# Redesigning an antibody Fv against a gibberellin-regulated protein

A lone tryptophan, set in a loop near the C terminus, marked the binding site on this cysteine-rich gibberellin-regulated protein from flowering plants (Mesangiospermae). All structures and binding outcomes here were computed, with no affinity experiment behind them.

Target: MLSEKAKELENPSGPIHKEGGEGSLTIGQCPAACNVRCSATSHKKPCLFYCNYCCNKCLCVPSGTYGHKEECPCYNNWKTQEGGPKCP

Starting Fv: VH: QVQLVQSGAEVKKPGASVKLSCKASGFIFTNSDISWVRQAPGQGLEWMGEILIPQGRINYAQKFQGRVTITADTSTSTAYMELSSLRSEDTAVYYCAREESPDYDDSSDYEPSLTPSWGQGTLVTVSS VL: DIQMTQSPSSLSASVGDKVTITCHASQGINDILAWYQQKPGKAPKPLIYAADNLESGVPSRFSGGGSGADYTLTISSLQPEDFATYYCQQLLGVSLTFGQGTKVEIK

This is the structural model for those sequences.
């Protein structure tokens, strides 16, 4: 409850956040985490490309195949020139 | 449209510091990753470090850890690189470079791109 | 850091020759690799991004290939303006390291 309470105060929106966040992965774990993240899309190549690029910098991939980006602020905050998301 | 305009050439003595600037225009600075790369005369390209402005993160090449400081001023859209304890082997052209890519979306025609844009380079000469 | 080993360090070729330059990464880099052309006194010019995608305005005689840890840049028919030094760069790691460069000279 303490880590969930701390996350709620720091980031009040979104679902229950698991422990892990920034730096929770090693670089070697990024491919497997990205395979899971990109498992539901028909456009796997661009998903895997950007997921691995972002994971290698942030050492974090959001849970599930969609959403939950608040778990990984570095991943979530990466924006393009249009102001949209860079990371899947 | 995209421009990275770097500060002018510098002449320094060994042991001094130099702070170079890279002023950005034609793109959203706060959504940018800015790298610094140098090239000594007759030598190859050497990555020094980067600032990931949206994330507020800075990464340095191990060789320069402790001597290089990279910063950014979002109010002026300017990135900076300071190199301390200069030696003659630090004589080089110093470049800033920016990554750019389109938005990620779940589209079949979307191709990844990490195309850097480069500044014109700044010559730093270190001599006694 | 991911080390990039580029070969050859230099080569001599004639106009019209096919030229192939290779880059080997010390680990897999998931196609997150760029190629640059540099002429003396100039900033590097991007040629290829994401291992095999041509930058805008780059002639179709340039192509990129490879996967995993091993990548190539190919110039199918060398032109006079292609005599330059070529660099690969990996963009996956924390440090975005370059290969040592390949100087392509006129024979």

Heavy- and light-chain residues carry the prefixes H: and L: and are numbered sequentially along each chain, not by an antibody scheme. Unprefixed residues belong to the target.

At the start, CDR-H1 and CDR-H2 surrounded the tryptophan, Trp78, and its neighbors. The long CDR-H3 reached from the C-terminal loop to His43 and a helical face bearing Phe49, Tyr50 and Tyr53, which the light chain also met. Each variant was built on the best design so far, called the parent.

## 1. CDR-L1 and CDR-L3

Predicted binding by the L:Asn30→Phe + L:Gly93→Tyr variant surpassed that of the starting design. L:Asn30 had hydrogen-bonded to Asn52, whereas the phenylalanine rested against both Asn52 and Pro31. L:Tyr93 exchanged the glycine's backbone hydrogen bond to Lys57 for packing against Ile27 and Asn56. Covering more nonpolar surface probably helped, though neither ring could be credited alone. This variant became the parent.

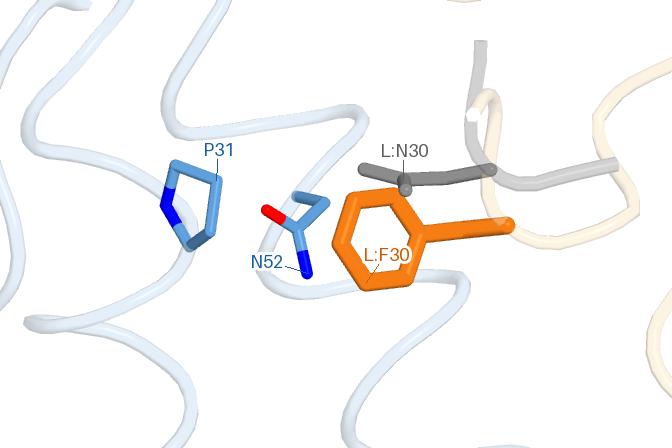
L:Asn30→Phe beside Pro31 and Asn52, with the old side chain gray, the new one orange and target residues blue. These views use one predicted model apiece and draw its polar contacts as dashes; the discussion ignores those that don't recur across predictions.

## 2. CDR-H3 and CDR-L3

The binder was changed by H:Ser107→Asp + L:Tyr93→Ile, with no net effect on predicted binding. H:Ser107 had only grazed His43, and the aspartate found no stable partner. L:Ile93 lay against Ile27 and Asn56 as the tyrosine had, suggesting that this contact needed no aromatic ring. The parent was kept.

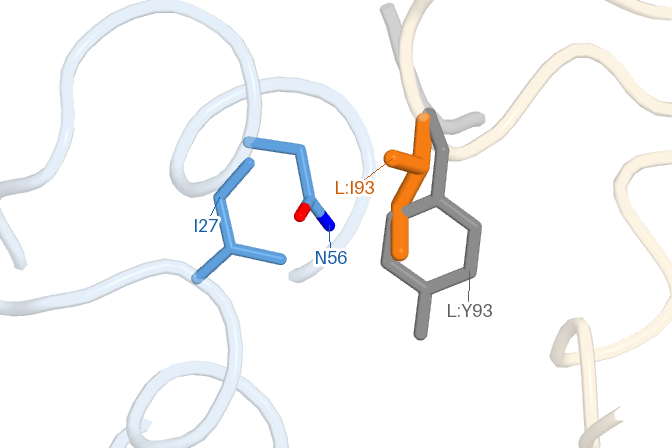
L:Tyr93→Ile with Ile27 and Asn56.

## 3. CDR-H1 and CDR-H3

The modeled complex suggested that H:Asn31→Lys + H:Tyr110→Phe left binding about where it was. H:Asn31 had touched Lys79 and Thr80 and hydrogen-bonded to the Thr80 backbone; the lysine leaned on Gln81 instead. Without its hydroxyl, the ring at H:110 loosened from Tyr50. A new hydrogen bond from H:Ser32 to Gln81 may have offset these losses. Neither replacement was retained.

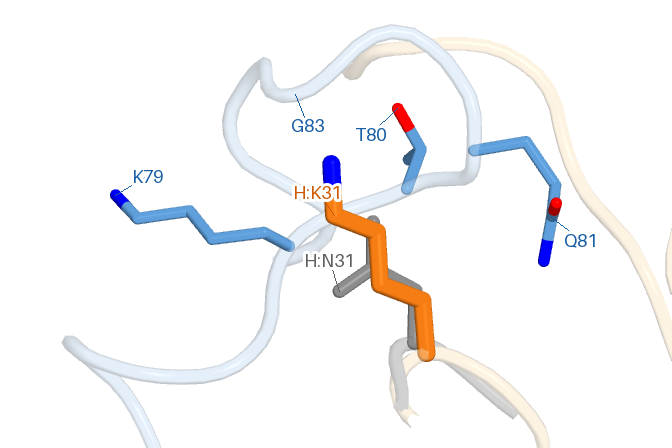
H:Asn31→Lys near Lys79, Thr80 and Gln81.

## 4. CDR-H3 and CDR-L3

Predicted affinity for H:Asp103→Ser + L:Leu91→Gly was compromised. The serine kept the hydrogen bond to Thr80 and replaced a like-charge approach to Glu82 with a hydrogen bond, but lost the bond to the Gly84 backbone. H:Tyr104 also slipped off Tyr50. L:91 only brushed Tyr53 before and after, so any cost of the glycine may have come from weaker support within the antibody. The parent stood.

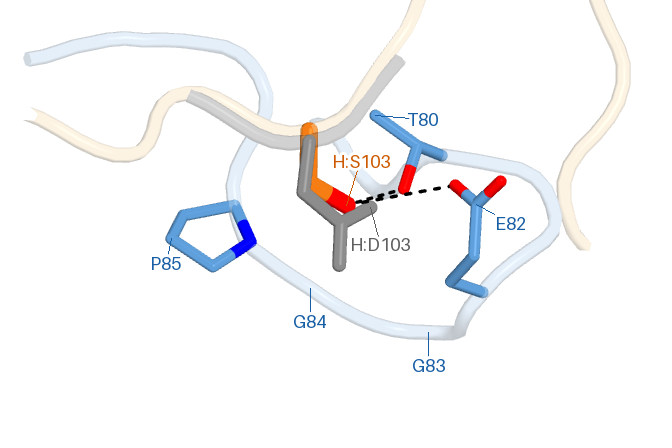
H:Asp103→Ser among Thr80, Glu82 and Gly84.

## 5. CDR-H3

Modeled binding by the H:Tyr104→Thr + H:Leu114→Ala variant trailed the parent's. H:Tyr104 had packed against Cys47, Tyr50 and Pro88; threonine kept Tyr50 and a hydrogen bond to the Pro85 backbone. Alanine at H:114 gave up the leucine's hold on Phe49 and Tyr53. The pose shifted, and H:Asp103 lost its hydrogen bonds. Shrinking both hydrophobic side chains probably unseated the loop, and the variant was dropped.

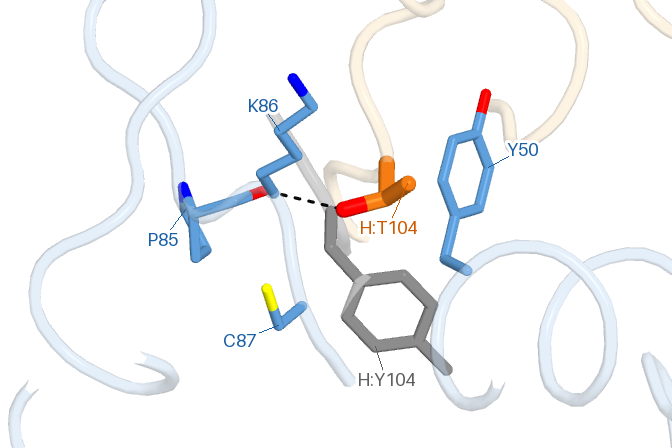
H:Tyr104→Thr near Tyr50, Pro85 and Cys87, with the old binder superimposed on the new pose.

## 6. CDR-H2

H:Pro54→Ile + H:Gln55→Leu brought a predicted enhancement of binding. The proline had scarcely reached Trp78, while isoleucine packed against Lys79, whose side chain offers a nonpolar stem. H:Leu55 kept the glutamine's contacts with Cys74 and Trp78, and its hydrocarbon surface plausibly suited sulfur and indole better than an amide did. H:Ser101 also gained a hydrogen bond to Lys86. Both replacements were carried forward.

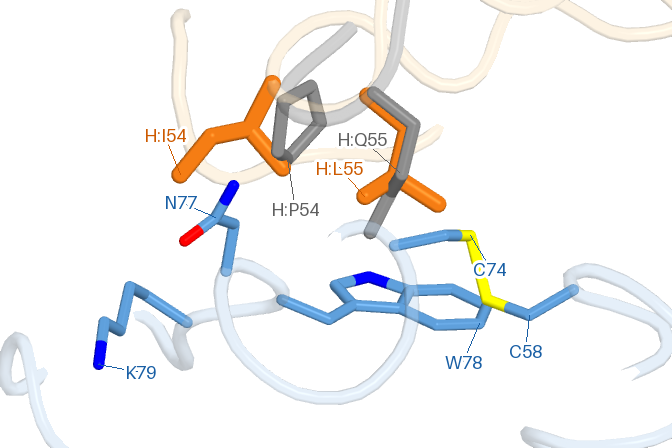
H:Pro54→Ile + H:Gln55→Leu with Cys74, Trp78 and Lys79.

## 7. CDR-H2 and CDR-L3

The model suggested that H:Glu50→Pro + L:Leu91→Val loosened binding. Proline removed the salt bridge from H:Glu50 to Lys57 and made no lasting contact, while L:Val91 stayed as peripheral as the leucine. H:Ile28 and H:Asn31 also lost backbone hydrogen bonds to Gln81. The missing ion pair was a likely cause, although shortening L:Leu91 had now accompanied another setback. The parent was unchanged.

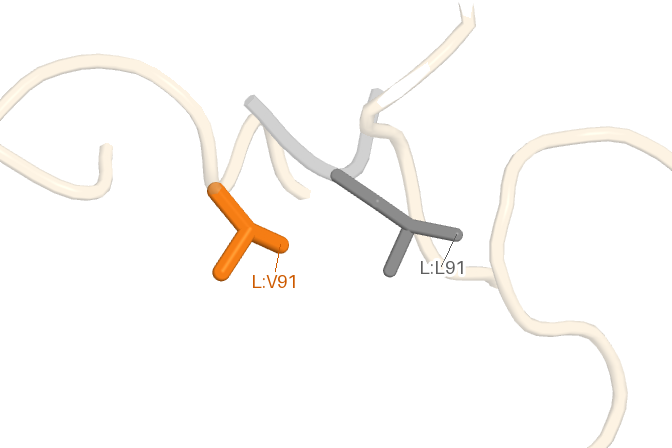
L:Leu91→Val, with no target residue near enough to be drawn.

## 8. CDR-H3 and CDR-L3

Computed affinity for H:Asp103→Ser + H:Ser108→Asn + L:Leu96→Ile was essentially unaltered. H:Ser103 preserved the Thr80 hydrogen bond and Gly84 packing, shedding both the Gly84 backbone bond and the repulsion from Glu82. H:108 and L:96 remained in glancing contact with His43 and Lys57, respectively. Serine thus appeared tolerable at H:103, which pointed to L:Leu91→Gly as the likelier problem in variant 4. Nothing was adopted.

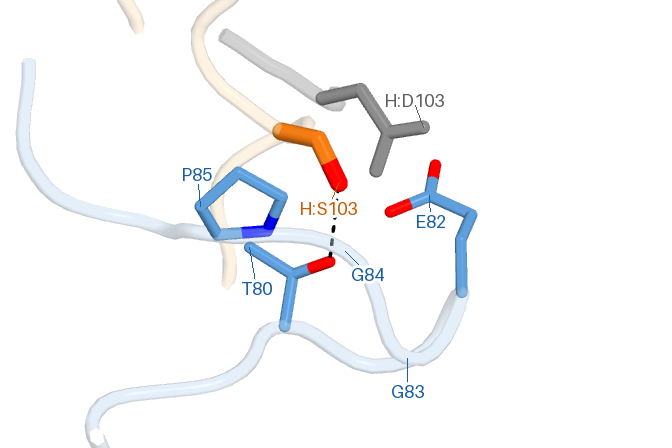
H:Asp103→Ser beside Thr80, Glu82, Gly84 and Pro85.

## 9. CDR-H3

Binding by the H:Pro102→Glu + H:Tyr110→Pro variant was predicted to exceed the parent's. H:102 made only marginal contacts either way. H:Pro110, however, nestled against His43 and Pro46, where the tyrosine had merely skimmed Pro46. Hydrogen bonds formed from H:Asp106 to Thr41 and from the H:Glu111 and H:Ser113 backbones to Tyr50, while the H:Glu111 salt bridge to Lys45 disappeared. Moving the proline may have favored a better-fitting loop shape. This became the parent.

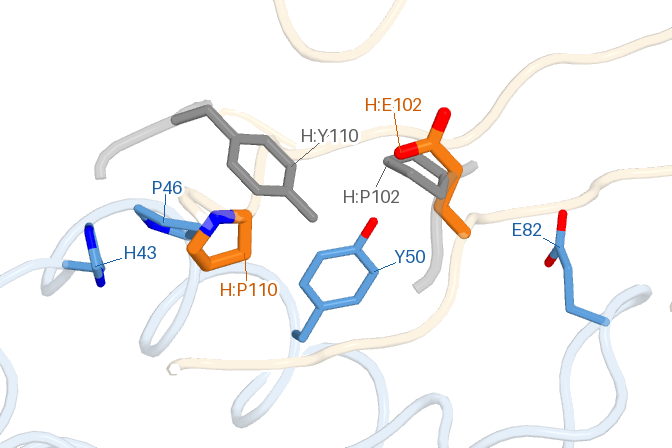
H:Pro102→Glu + H:Tyr110→Pro with His43, Pro46, Tyr50 and Glu82.

## 10. CDR-H2

Introducing H:Leu55→Gly + H:Arg57→Tyr impaired predicted binding. Glycine abandoned the leucine's contacts with Cys74 and Trp78. H:Arg57 had paired with Glu22, hydrogen-bonded to the target's Lys57 backbone and packed against Cys74; tyrosine instead lay against Ile16, Lys57 and Cys58. The pose moved, and the new packing apparently did not make up for the losses. The variant was set aside.

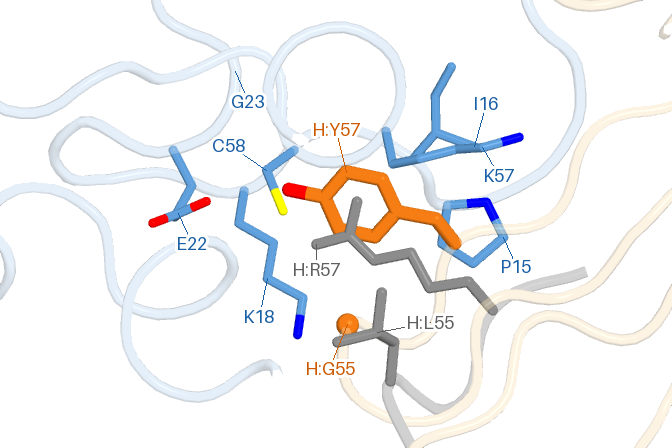
H:Leu55→Gly + H:Arg57→Tyr near Ile16, Glu22, Lys57 and Cys58.

## 11. CDR-H2

In the modeled complex, H:Ile54→Pro + H:Ile58→Thr weakened binding. The restored proline touched Trp78 but lost the isoleucine's packing against Lys79. H:58 had no persistent target contact in either form. The result supported a role for H:Ile54, though an indirect effect of the threonine could not be excluded. The parent remained.

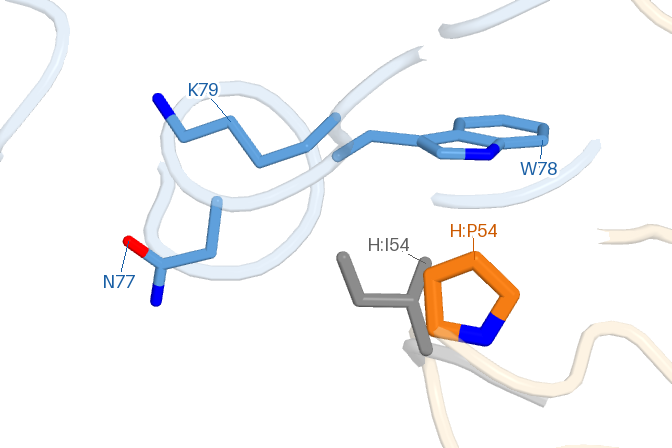
H:Ile54→Pro beside Asn77, Trp78 and Lys79.

## 12. CDR-H1, CDR-H2 and CDR-L1

Predicted affinity for H:Ser32→Arg + H:Arg57→Met + L:Phe30→Trp was severely compromised. H:Arg32, like the serine, hardly engaged Gln81, but nearby H:Phe27 and H:Ile28 lost their hold on it. H:Met57 gave up the arginine's polar bonds and Cys74 contact, packing only against the target's Lys57. L:Trp30 kept Pro31 and Asn52 and also reached Leu48. Disruption around the heavy chain seemed the likelier cause, but no replacement was isolated and none was kept.

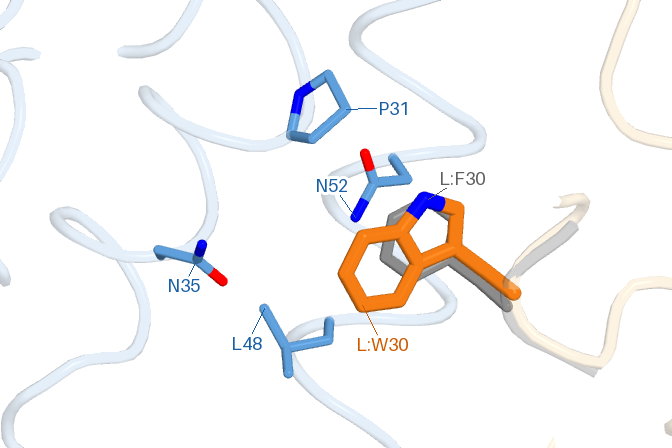
L:Phe30→Trp with Pro31, Leu48 and Asn52.

## 13. CDR-H2 and CDR-H3

Computed binding by the H:Gly56→Ala + H:Ser101→Arg variant fell short of the parent's. H:56 stayed clear of the target. H:Ser101 had packed against Tyr50 and hydrogen-bonded to Lys86, whereas arginine made only faint contact with Tyr50. Neighboring H:Glu100 and H:Asp103 also lost packing. A long cation probably fitted poorly in a spot near a lysine, and the parent was retained.

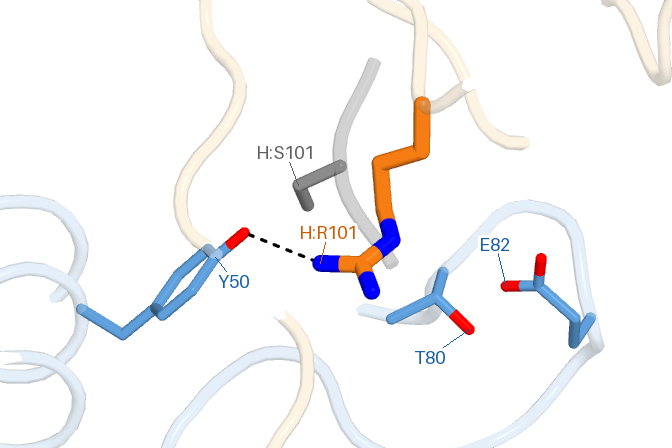
H:Ser101→Arg near Tyr50, Thr80 and Glu82, with the old binder overlaid on the new pose.

## 14. CDR-H2, CDR-H3 and CDR-L3

The binder was changed by H:Arg57→Lys + H:Pro116→Thr + L:Tyr93→Ser, and predicted binding was enhanced. H:Lys57 kept the Cys74 contact but not the arginine's polar bonds, so the Glu22 salt bridge appeared dispensable. H:116 remained off the interface. L:Ser93 traded packing against Ile27 and Asn56 for the backbone hydrogen bond to the target's Lys57 that glycine had originally made. Meanwhile H:Asp33 and H:Ile54 settled against Trp78, and H:Leu55 against Asn77. That closer fit may explain the gain, and all three replacements went forward.

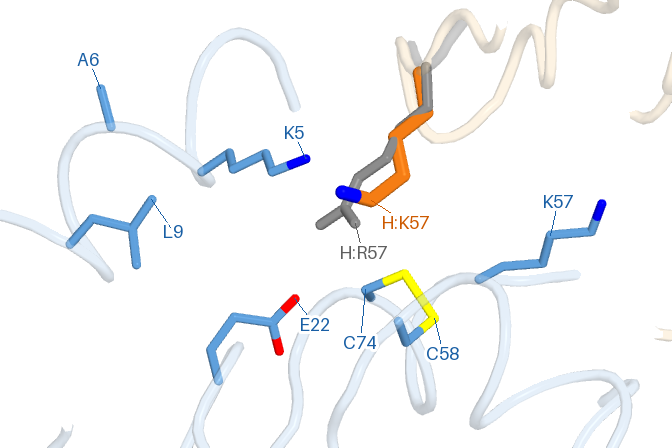
H:Arg57→Lys with the target's Glu22, Lys57 and Cys74.

## 15. CDR-H3 and CDR-L1

The modeled complex suggested that H:Asp103→Lys + L:Phe30→Leu greatly loosened binding. Lysine removed the like-charge approach to Glu82 but formed no salt bridge with it, and lost the hydrogen bond and packing to Thr80. L:Leu30 kept Asn52 but no longer reached Pro31. The H:Glu111 backbone bond to Tyr50 also vanished. Either replacement could have driven the decline, and both were discarded.

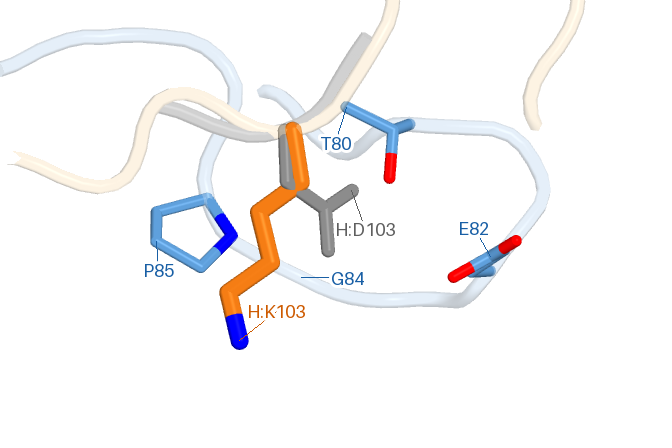
H:Asp103→Lys among Thr80, Glu82, Gly84 and Pro85.

## 16. CDR-H2

Predicted affinity for H:Leu52→Ile + H:Gly56→Thr was about unchanged. Isoleucine packed against Lys57 and Trp78 just as leucine had, and H:Thr56 did not engage the target. Tolerance of a side chain at H:56 made H:Ser101→Arg the likelier liability in variant 13. The parent was kept.

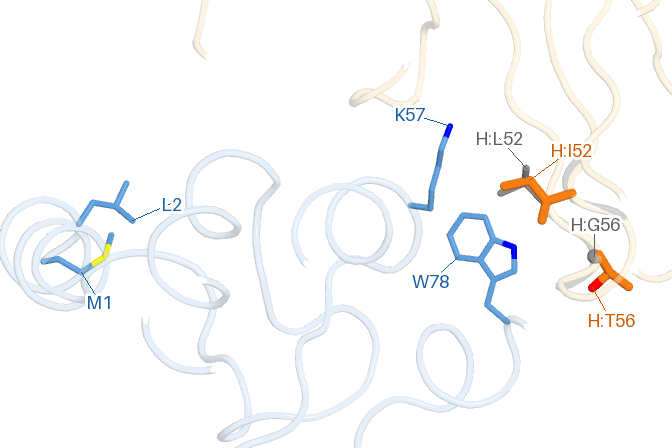
H:Leu52→Ile + H:Gly56→Thr with Lys57 and Trp78.

## The resulting design

Variant 14 was the best overall, with a confidently modeled interface and predicted binding far better than at the start. It carried H:Pro54→Ile + H:Gln55→Leu + H:Arg57→Lys + H:Pro102→Glu + H:Tyr110→Pro + H:Pro116→Thr + L:Asn30→Phe + L:Gly93→Ser.

Final Fv: VH: QVQLVQSGAEVKKPGASVKLSCKASGFIFTNSDISWVRQAPGQGLEWMGEILIILGKINYAQKFQGRVTITADTSTSTAYMELSSLRSEDTAVYYCAREESEDYDDSSDPEPSLTTSWGQGTLVTVSS VL: DIQMTQSPSSLSASVGDKVTITCHASQGIFDILAWYQQKPGKAPKPLIYAADNLESGVPSRFSGGGSGADYTLTISSLQPEDFATYYCQQLLSVSLTFGQGTKVEIK

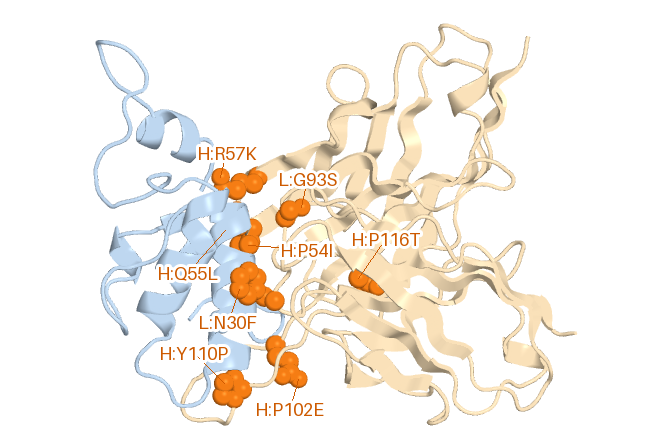
The whole final complex, with the target pale blue, the binder pale orange and side chains that differ from the start as orange spheres.

## What the predictions favored

Around Cys74, Trp78 and Lys79, the predictions favored aliphatic side chains: leucine or isoleucine at H:52, isoleucine at H:54 and leucine at H:55. Alongside them, H:Glu50 paired with the target's Lys57, and the better designs had lysine or arginine at H:57.

On the helical face, they favored keeping H:Tyr104 against Pro46, Cys47, Tyr50 and Pro88, and H:Leu114 with L:Ile32 against Phe49 and Tyr53. Proline suited H:110 beside His43 and Pro46, and phenylalanine suited L:30 over Pro31. L:93 accepted either a bulky side chain or a small one with a backbone hydrogen bond.

Near the C-terminal loop, short polar residues were preferred: serine at H:101, and aspartate or serine at H:103 to bond with Thr80. CDR-H1 held Gln81 largely through backbone hydrogen bonds.

Because replacements came in groups, the warnings remain inferences. The predictions argued against long cations at H:32, H:101 and H:103, shrinking H:Leu55, H:Tyr104, H:Leu114 or L:Leu91, replacing L:Phe30 with leucine or tryptophan, and removing the charge at H:50 or H:57.